A protein face that mixes exposed hydrocarbon with charged groups poses a double problem: a binder must cover the greasy patches without burying charges that lack partners. The ribosomal silencing factor RsfS presented such a face, built from strands, helices and loops, to an antibody Fv. All structures and binding outcomes described here were computed, and none was measured.

Target: MDYLKKESERRQEEKAQINQIVKRIYAVLDDKQAEDIKVIDISEISVLADYFVIAHGRNVSHIDALVDHVEQKLAEDGVFAKHIEKSTDRGWVLMDYSSVIVHIFSEQDRKFYELERIWADGKRIEDVSAL

Starting Fv: VH: DVQLQESGPSLVKPSQTLSLTCSVTGDSDKINFLSWIRKFPGNRLEYMGFVIKWGGANYNPSLKSRISITRDTSKNQYYLDLNSVTTEDTATYYCANITLDYWGQGTLVTVSA VL: DIVLTQSPATLSVTPGNSVSLSCRASQSIDNRLHWYQQKSHESPRLLIKYASKLESGIPSRFSGSGSGTDFTLSINSVETEDFGMYFCQQSYESPATFGGGTKLEIK

Structure prediction before any mutation:
Amino acid sequence: MDYLKKESERRQEEKAQINQIVKRIYAVLDDKQAEDIKVIDISEISVLADYFVIAHGRNVSHIDALVDHVEQKLAEDGVFAKHIEKSTDRGWVLMDYSSVIVHIFSEQDRKFYELERIWADGKRIEDVSAL
Amino acid sequence: DVQLQESGPSLVKPSQTLSLTCSVTGDSDKINFLSWIRKFPGNRLEYMGFVIKWGGANYNPSLKSRISITRDTSKNQYYLDLNSVTTEDTATYYCANITLDYWGQGTLVTVSA
Amino acid sequence: DIVLTQSPATLSVTPGNSVSLSCRASQSIDNRLHWYQQKSHESPRLLIKYASKLESGIPSRFSGSGSGTDFTLSINSVETEDFGMYFCQQSYESPATFGGGTKLEIK
């Protein structure tokens, strides 16, 4: 019986840590003027991740800068991506932070892949500060 | 290196469900989105849809009432189910990553009475 | 859906000669056009992405050009291993669509 209570408390601590990671990513993207930042809670439909964070940049240089700043700021907190994948034209970058998956697109690639429409049944987080 | 391999029945009867598996081996972290594509007799290719490694799928509207693409990440396997097939669904079925630069070798499925 | 029209449907060539394959889109797709080769009993192989960017490992005799609606795949000095089907594919608007293909065959 104590095991179940300890496990519940551990899950709450993990969620709080994940939420802080999301808040940090959002703050960096917003500060660096990423466009149309969306945070989607996918924890009820995925066992592998809790959040998608989706944004686009104005051009390849801006996308690269967004990626570099997110990586740098999270590294200062001791948080490292499991994997970062870039498309050939660098119009799509995926940053896998395990429970948080970050997608930074060009506007055209964002329209083409329509990831946020796929997750229409997910919970859009309208106020990241409330996490 | 990542490798994709389709498997499943080569013959399916009309009105049944066509069910295929795509197994991912090697560097599976390179596959974040898994697509299904089919090639009809006569060389017409059709993009069917994709599933996201973390869950959720996007389907070609022409198939949306009949198609399901799912995954089992503990097995590194992805699945295609196509319901209510007809002879017009006879094709070679491929799995690929979302950018279509890693393809499986394909599996021919014939729909015949 | 965006329609891609490939021409010619079949192209016969003697090895050593050069060829060009055409793909025309029903609307502008900027540079979002990709080329694949498919030999008998094989899966498609990506050759060119974003109209003109040669995929790693593809011989330099392959090249791509064009933007908007008109795209060309060129093969300089065709080799016997190059015979097979060639497809274009667009990634401008969902769903992705493919051209009908050009068969490259020995003359």

Numbering runs sequentially along each chain, and antibody residues are always marked heavy or light. In the starting model, which served as the first baseline, heavy W54 lay against target L48, F52, L94 and I101, while the light chain met the helix bearing target Q108, D109 and F112.

The first design combined heavy G55->W, light R32->S and light Y50->K, and our computational screen predicted far weaker binding. Heavy G55 had only grazed target W119, but light R32 had formed a salt bridge with target D109, and light Y50 had rested on target D89. No reliable pose emerged, so crowding by the tryptophan could not be distinguished from loss of these contacts.

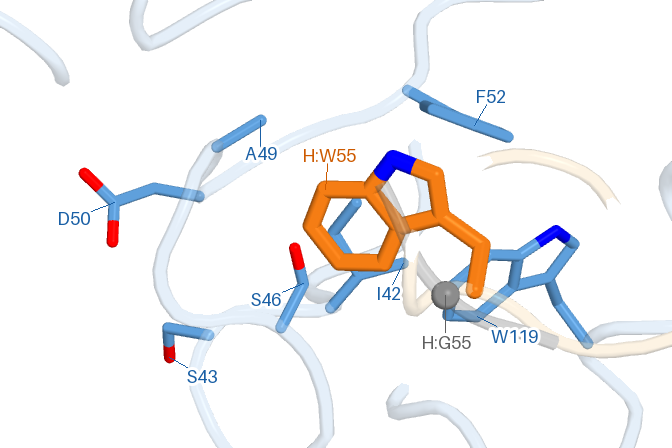
Heavy G55->W, overlaid on the earlier pose near target S46, F52 and W119, with the old side chain gray, the new one orange and target residues blue. Dashes in these pictures mark polar contacts in a single prediction; some don't hold up in repeat predictions, and the text doesn't count them.

With heavy F50->Y, the Fv was predicted to bind about as tightly as the baseline, which was retained. This CDR-H2 phenylalanine had packed against target L115 and I118, whereas tyrosine hydrogen-bonded to the backbone of target Y113. The polar gain may simply have offset the lost packing.

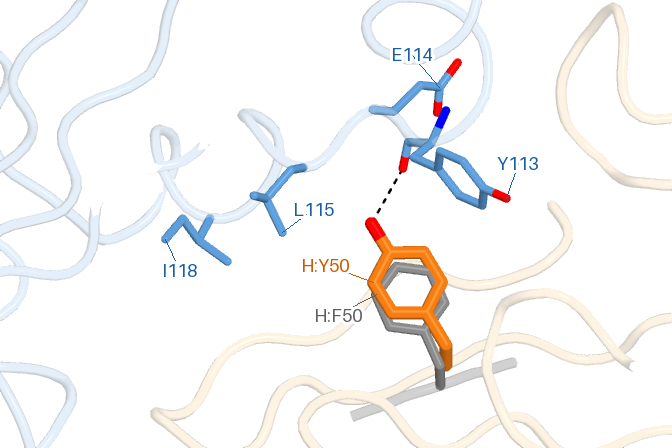
Heavy F50->Y beside target Y113, L115 and I118.

Together, heavy N58->A, heavy I98->T and light Y50->R greatly weakened predicted binding. The original residues had touched target I118, Y113 and D89, respectively. Arginine might seem a natural partner for aspartate, but the complex could not be modelled with confidence, and no single substitution could be blamed.

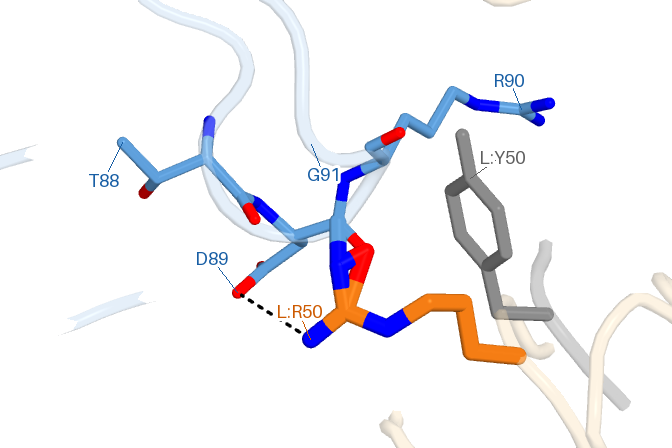
Light Y50->R near target T88, D89 and R90.

Light Y92->W was computed to enhance affinity and became the baseline. Both CDR-L3 residues packed on target Q108 and hydrogen-bonded to it through the backbone, while heavy N32 lost its hydrogen bond to target E85. The larger indole may have covered the glutamine better, although the contacts alone did not explain the gain.

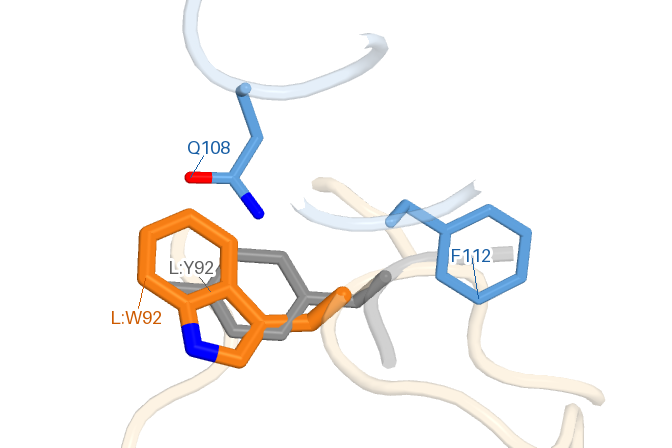
Light Y92->W beside target Q108 and F112.

Predicted binding strength for heavy D101->E was level with the baseline, and the substitution was not kept. Either acid merely brushed target T88, so the extra methylene in CDR-H3 apparently had little to engage.

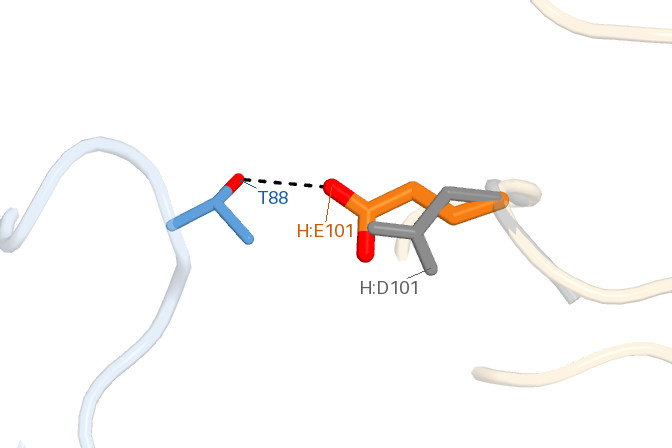
Heavy D101->E near target T88.

Carrying heavy G56->S, light W92->L and light S94->L, the modelled complex appeared far less stable. Heavy G56 had skirted target I118 and W119, and light S94 had scarcely reached target F112. Removing the indole from target Q108 was one plausible cost, but no dependable pose was available to examine.

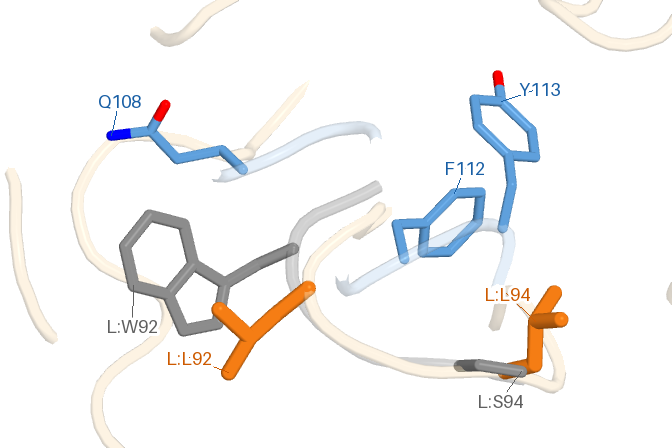
Light S94->L and W92->L near target Q108, F112 and Y113.

In the screen, heavy T99->E was predicted to strengthen binding, and it joined the baseline. Threonine had hardly touched target Y113, whereas glutamate extended from CDR-H3 to pack on target S87 and T88 and hydrogen-bond to the latter's backbone. Light Y50 also engaged that backbone, and heavy I52 gained packing on target F52. A long hydrogen-bond acceptor seemed well suited to an exposed loop.

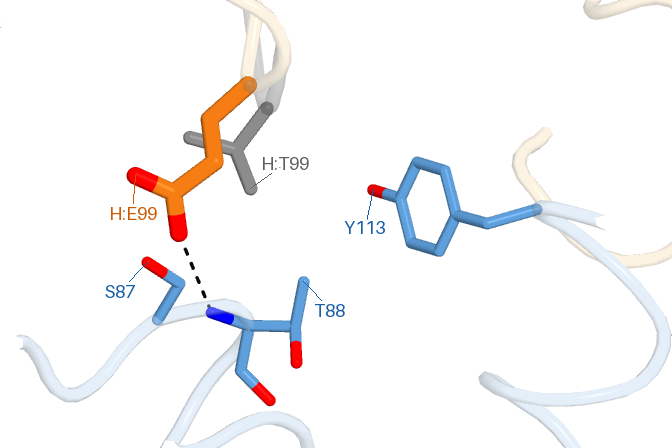
Heavy T99->E among target S87, T88 and Y113.

The design with heavy G56->T, heavy A57->D and light Q90->N was expected to bind more loosely. The threonine packed on target I118, but heavy F50 and N58 lost their contacts there, suggesting displacement of useful neighbours. The aspartate found no steady partner, light position 90 stayed peripheral, and heavy K53 approached the like charge of target K82.

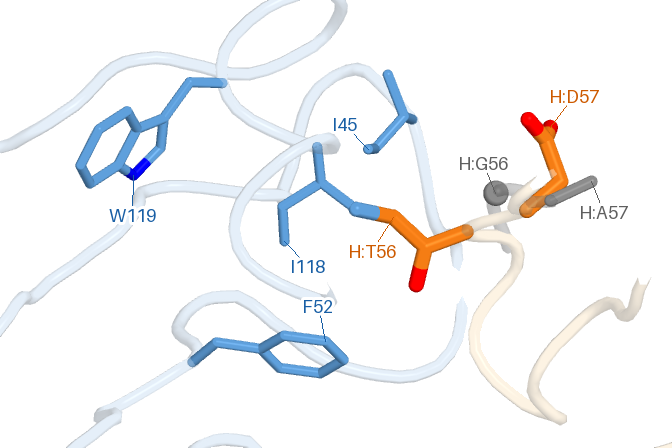
Heavy G56->T and A57->D near target I118 and W119.

Heavy F33->Y, F50->Y and I52->R together sharply weakened predicted binding and left no credible pose. Heavy F33 had covered target W92 and L94, heavy F50 target I118, and heavy I52 target F52 and L115. All these substitutions added polarity at a hydrophobic surface, and the arginine's charge was probably the hardest to bury.

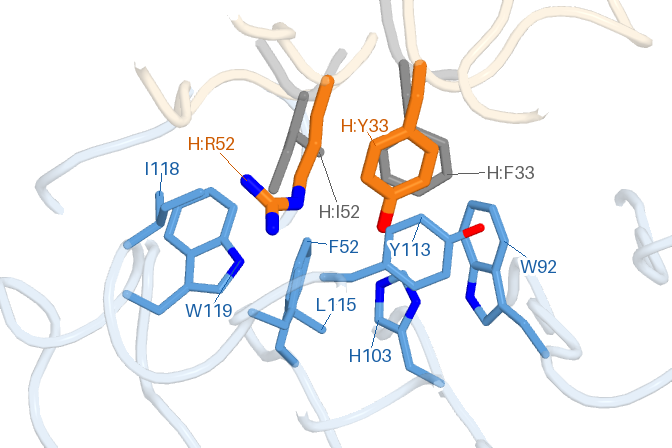
Heavy I52->R and F33->Y near target F52, W92 and L115.

Heavy E99->D was computed to reduce affinity severely. Aspartate preserved the charge but only grazed target T88 and Y113. Both it and light Y50 lacked the baseline's hydrogen bonds to the target T88 backbone, and some hydrophobic packing shifted. Since threonine had also fared worse than glutamate, reach seemed to matter more than charge alone.

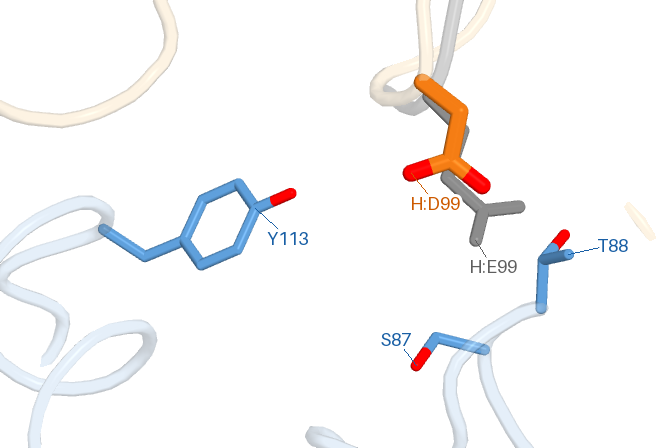
Heavy E99->D beside target S87, T88 and Y113.

For heavy A57->S, light S91->L and light W92->Y, predicted binding strength fell below the baseline. The substituted positions kept much the same contacts with target I118, F112 and Q108, but light Y50 left target T88 and heavy F33 left target L94. The decline was consistent with the earlier preference for tryptophan, without isolating it.

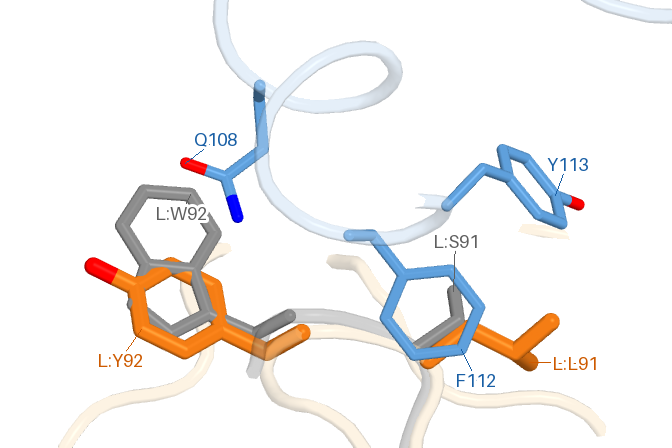
Light W92->Y and S91->L beside target Q108 and F112.

With heavy D29->Y, heavy F33->P and light S91->D, the modelled complex appeared more stable, and all were carried forward. Heavy D29 had barely reached target H83; tyrosine spread across target H83, E85, L94 and D96 and hydrogen-bonded to the last. Replacing an acid near acidic residues with a ring bearing a hydroxyl made chemical sense, though the credit belonged to the whole set.

The proline kept contact with target W92 but not L94, and light D91 still packed on target F112. Elsewhere in CDR-H1, heavy K30 gained a salt bridge to target E85 and heavy N32 a backbone hydrogen bond with target R90, although heavy D27 came close to the like-charged target E85.

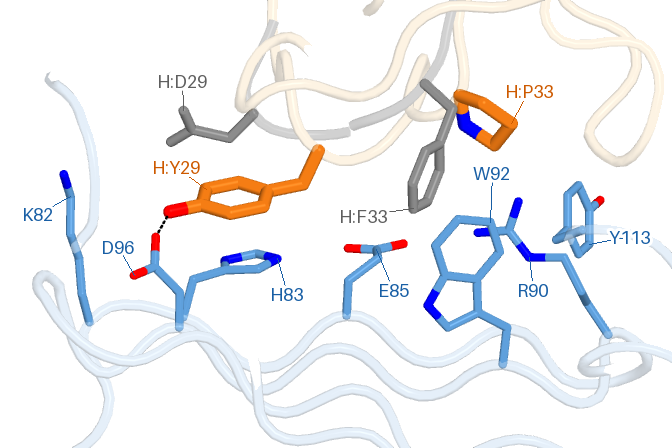
Heavy D29->Y and F33->P near target H83, E85, W92 and D96, with the old binder overlaid on the new pose.

The screen predicted much weaker binding for heavy Y29->R, light D91->S and light W92->Y. This design removed the tyrosine from the target's sheet and reversed the substitutions facing target F112 and Q108. Despite the acids near heavy position 29, the arginine-bearing variant yielded no trustworthy pose.

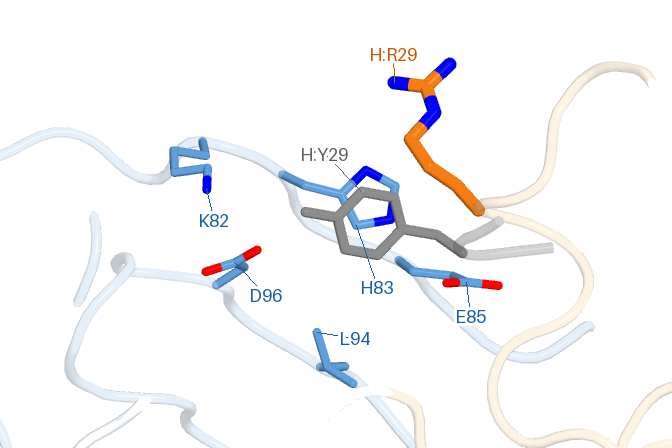
Heavy Y29->R near target H83, E85, L94 and D96.

With heavy Y29->S, N32->S and G56->L, the Fv was predicted to bind far more loosely. The serines barely reached the target, forfeiting the tyrosine's packing and the hydrogen bond to target R90, and heavy K30 lost its salt bridge. Leucine met target I118 while heavy F50 lost it, echoing the earlier threonine at heavy position 56.

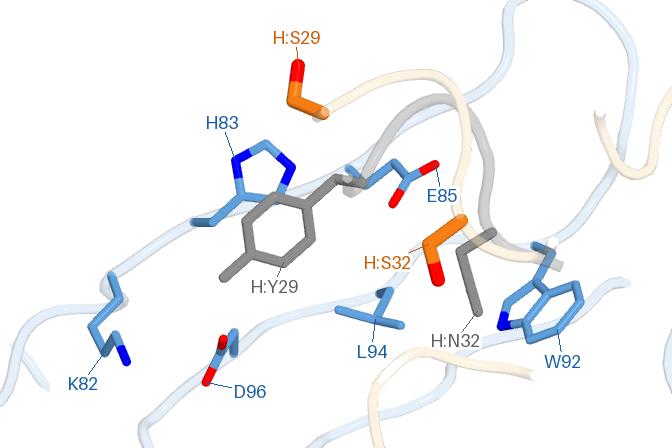
Heavy Y29->S and N32->S near target H83, E85, L94 and D96.

Heavy N32->G alone greatly weakened predicted binding. The backbone hydrogen bond with target R90 disappeared, and heavy Y29 lost its packing on target H83 and E85. New contacts, including a salt bridge from heavy K53 to target D96, did not compensate. Glycine may have loosened a loop that asparagine had helped to position.

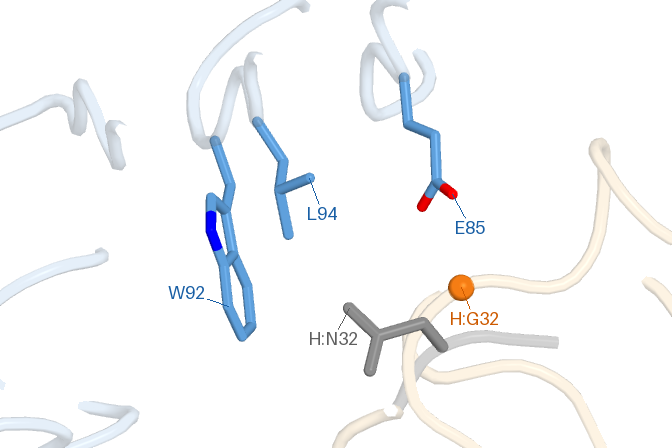
Heavy N32->G near target E85, W92 and L94.

The combination of heavy F50->L, heavy G56->P and light S94->D was computed to reduce affinity sharply. It removed a ring from target Y113 and I118, constrained the CDR-H2 backbone, and put a charge where serine had packed on target F112. Without a reliable pose, these possible costs could not be separated.

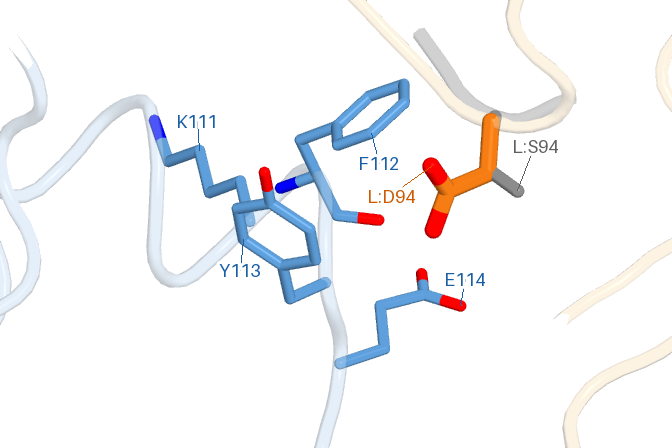
Light S94->D, overlaid on the earlier pose near target K111, F112 and Y113.

The best design therefore carried heavy D29->Y, F33->P and T99->E with light S91->D and Y92->W. Its interface was modelled confidently, and its predicted binding was far stronger than at the start.

Final Fv: VH: DVQLQESGPSLVKPSQTLSLTCSVTGDSYKINPLSWIRKFPGNRLEYMGFVIKWGGANYNPSLKSRISITRDTSKNQYYLDLNSVTTEDTATYYCANIELDYWGQGTLVTVSA VL: DIVLTQSPATLSVTPGNSVSLSCRASQSIDNRLHWYQQKSHESPRLLIKYASKLESGIPSRFSGSGSGTDFTLSINSVETEDFGMYFCQQDWESPATFGGGTKLEIK

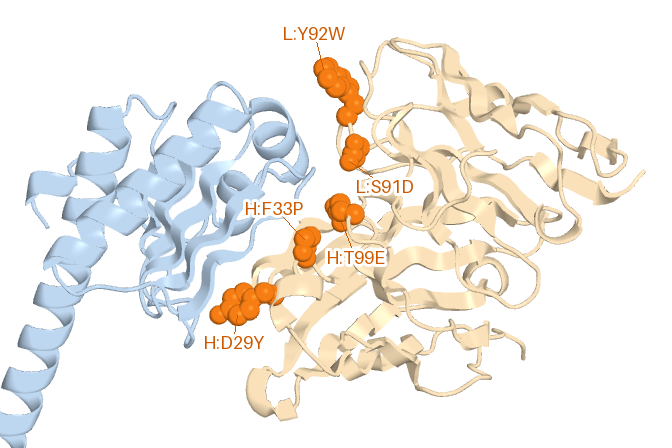
The final complex, with the target pale blue, the binder pale orange and side chains that differ from the start as orange spheres.

Overall, the predictions favored hydrophobic cover at the centre of this site. Heavy W54, I52 and F50 supplied it over target L48, F52, L94, I101, Y113, L115, I118 and W119, although heavy W54 was never varied. Along the helix, light W92 was preferred to tyrosine against target Q108, and small CDR-L3 side chains surrounded target F112.

At the rim, the predictions favored polar groups with the right reach. Heavy Y29 spanned the sheet to target D96, and heavy N32 apparently positioned its loop. Heavy position 99 favored glutamate, which in the final model packed on target R90 and hydrogen-bonded to target Y113. Basic residues paired with the target's acids: heavy K30 with E85, light R32 with D109, and light K49 and K53 with D89.

The clearest substitutions to avoid were shortening heavy E99 and placing glycine at heavy position 32. Less certainly, because they were tested only in combinations, the predictions disfavored replacing heavy Y29, heavy G55, heavy G56 or light Y50, and introducing charge at heavy position 52.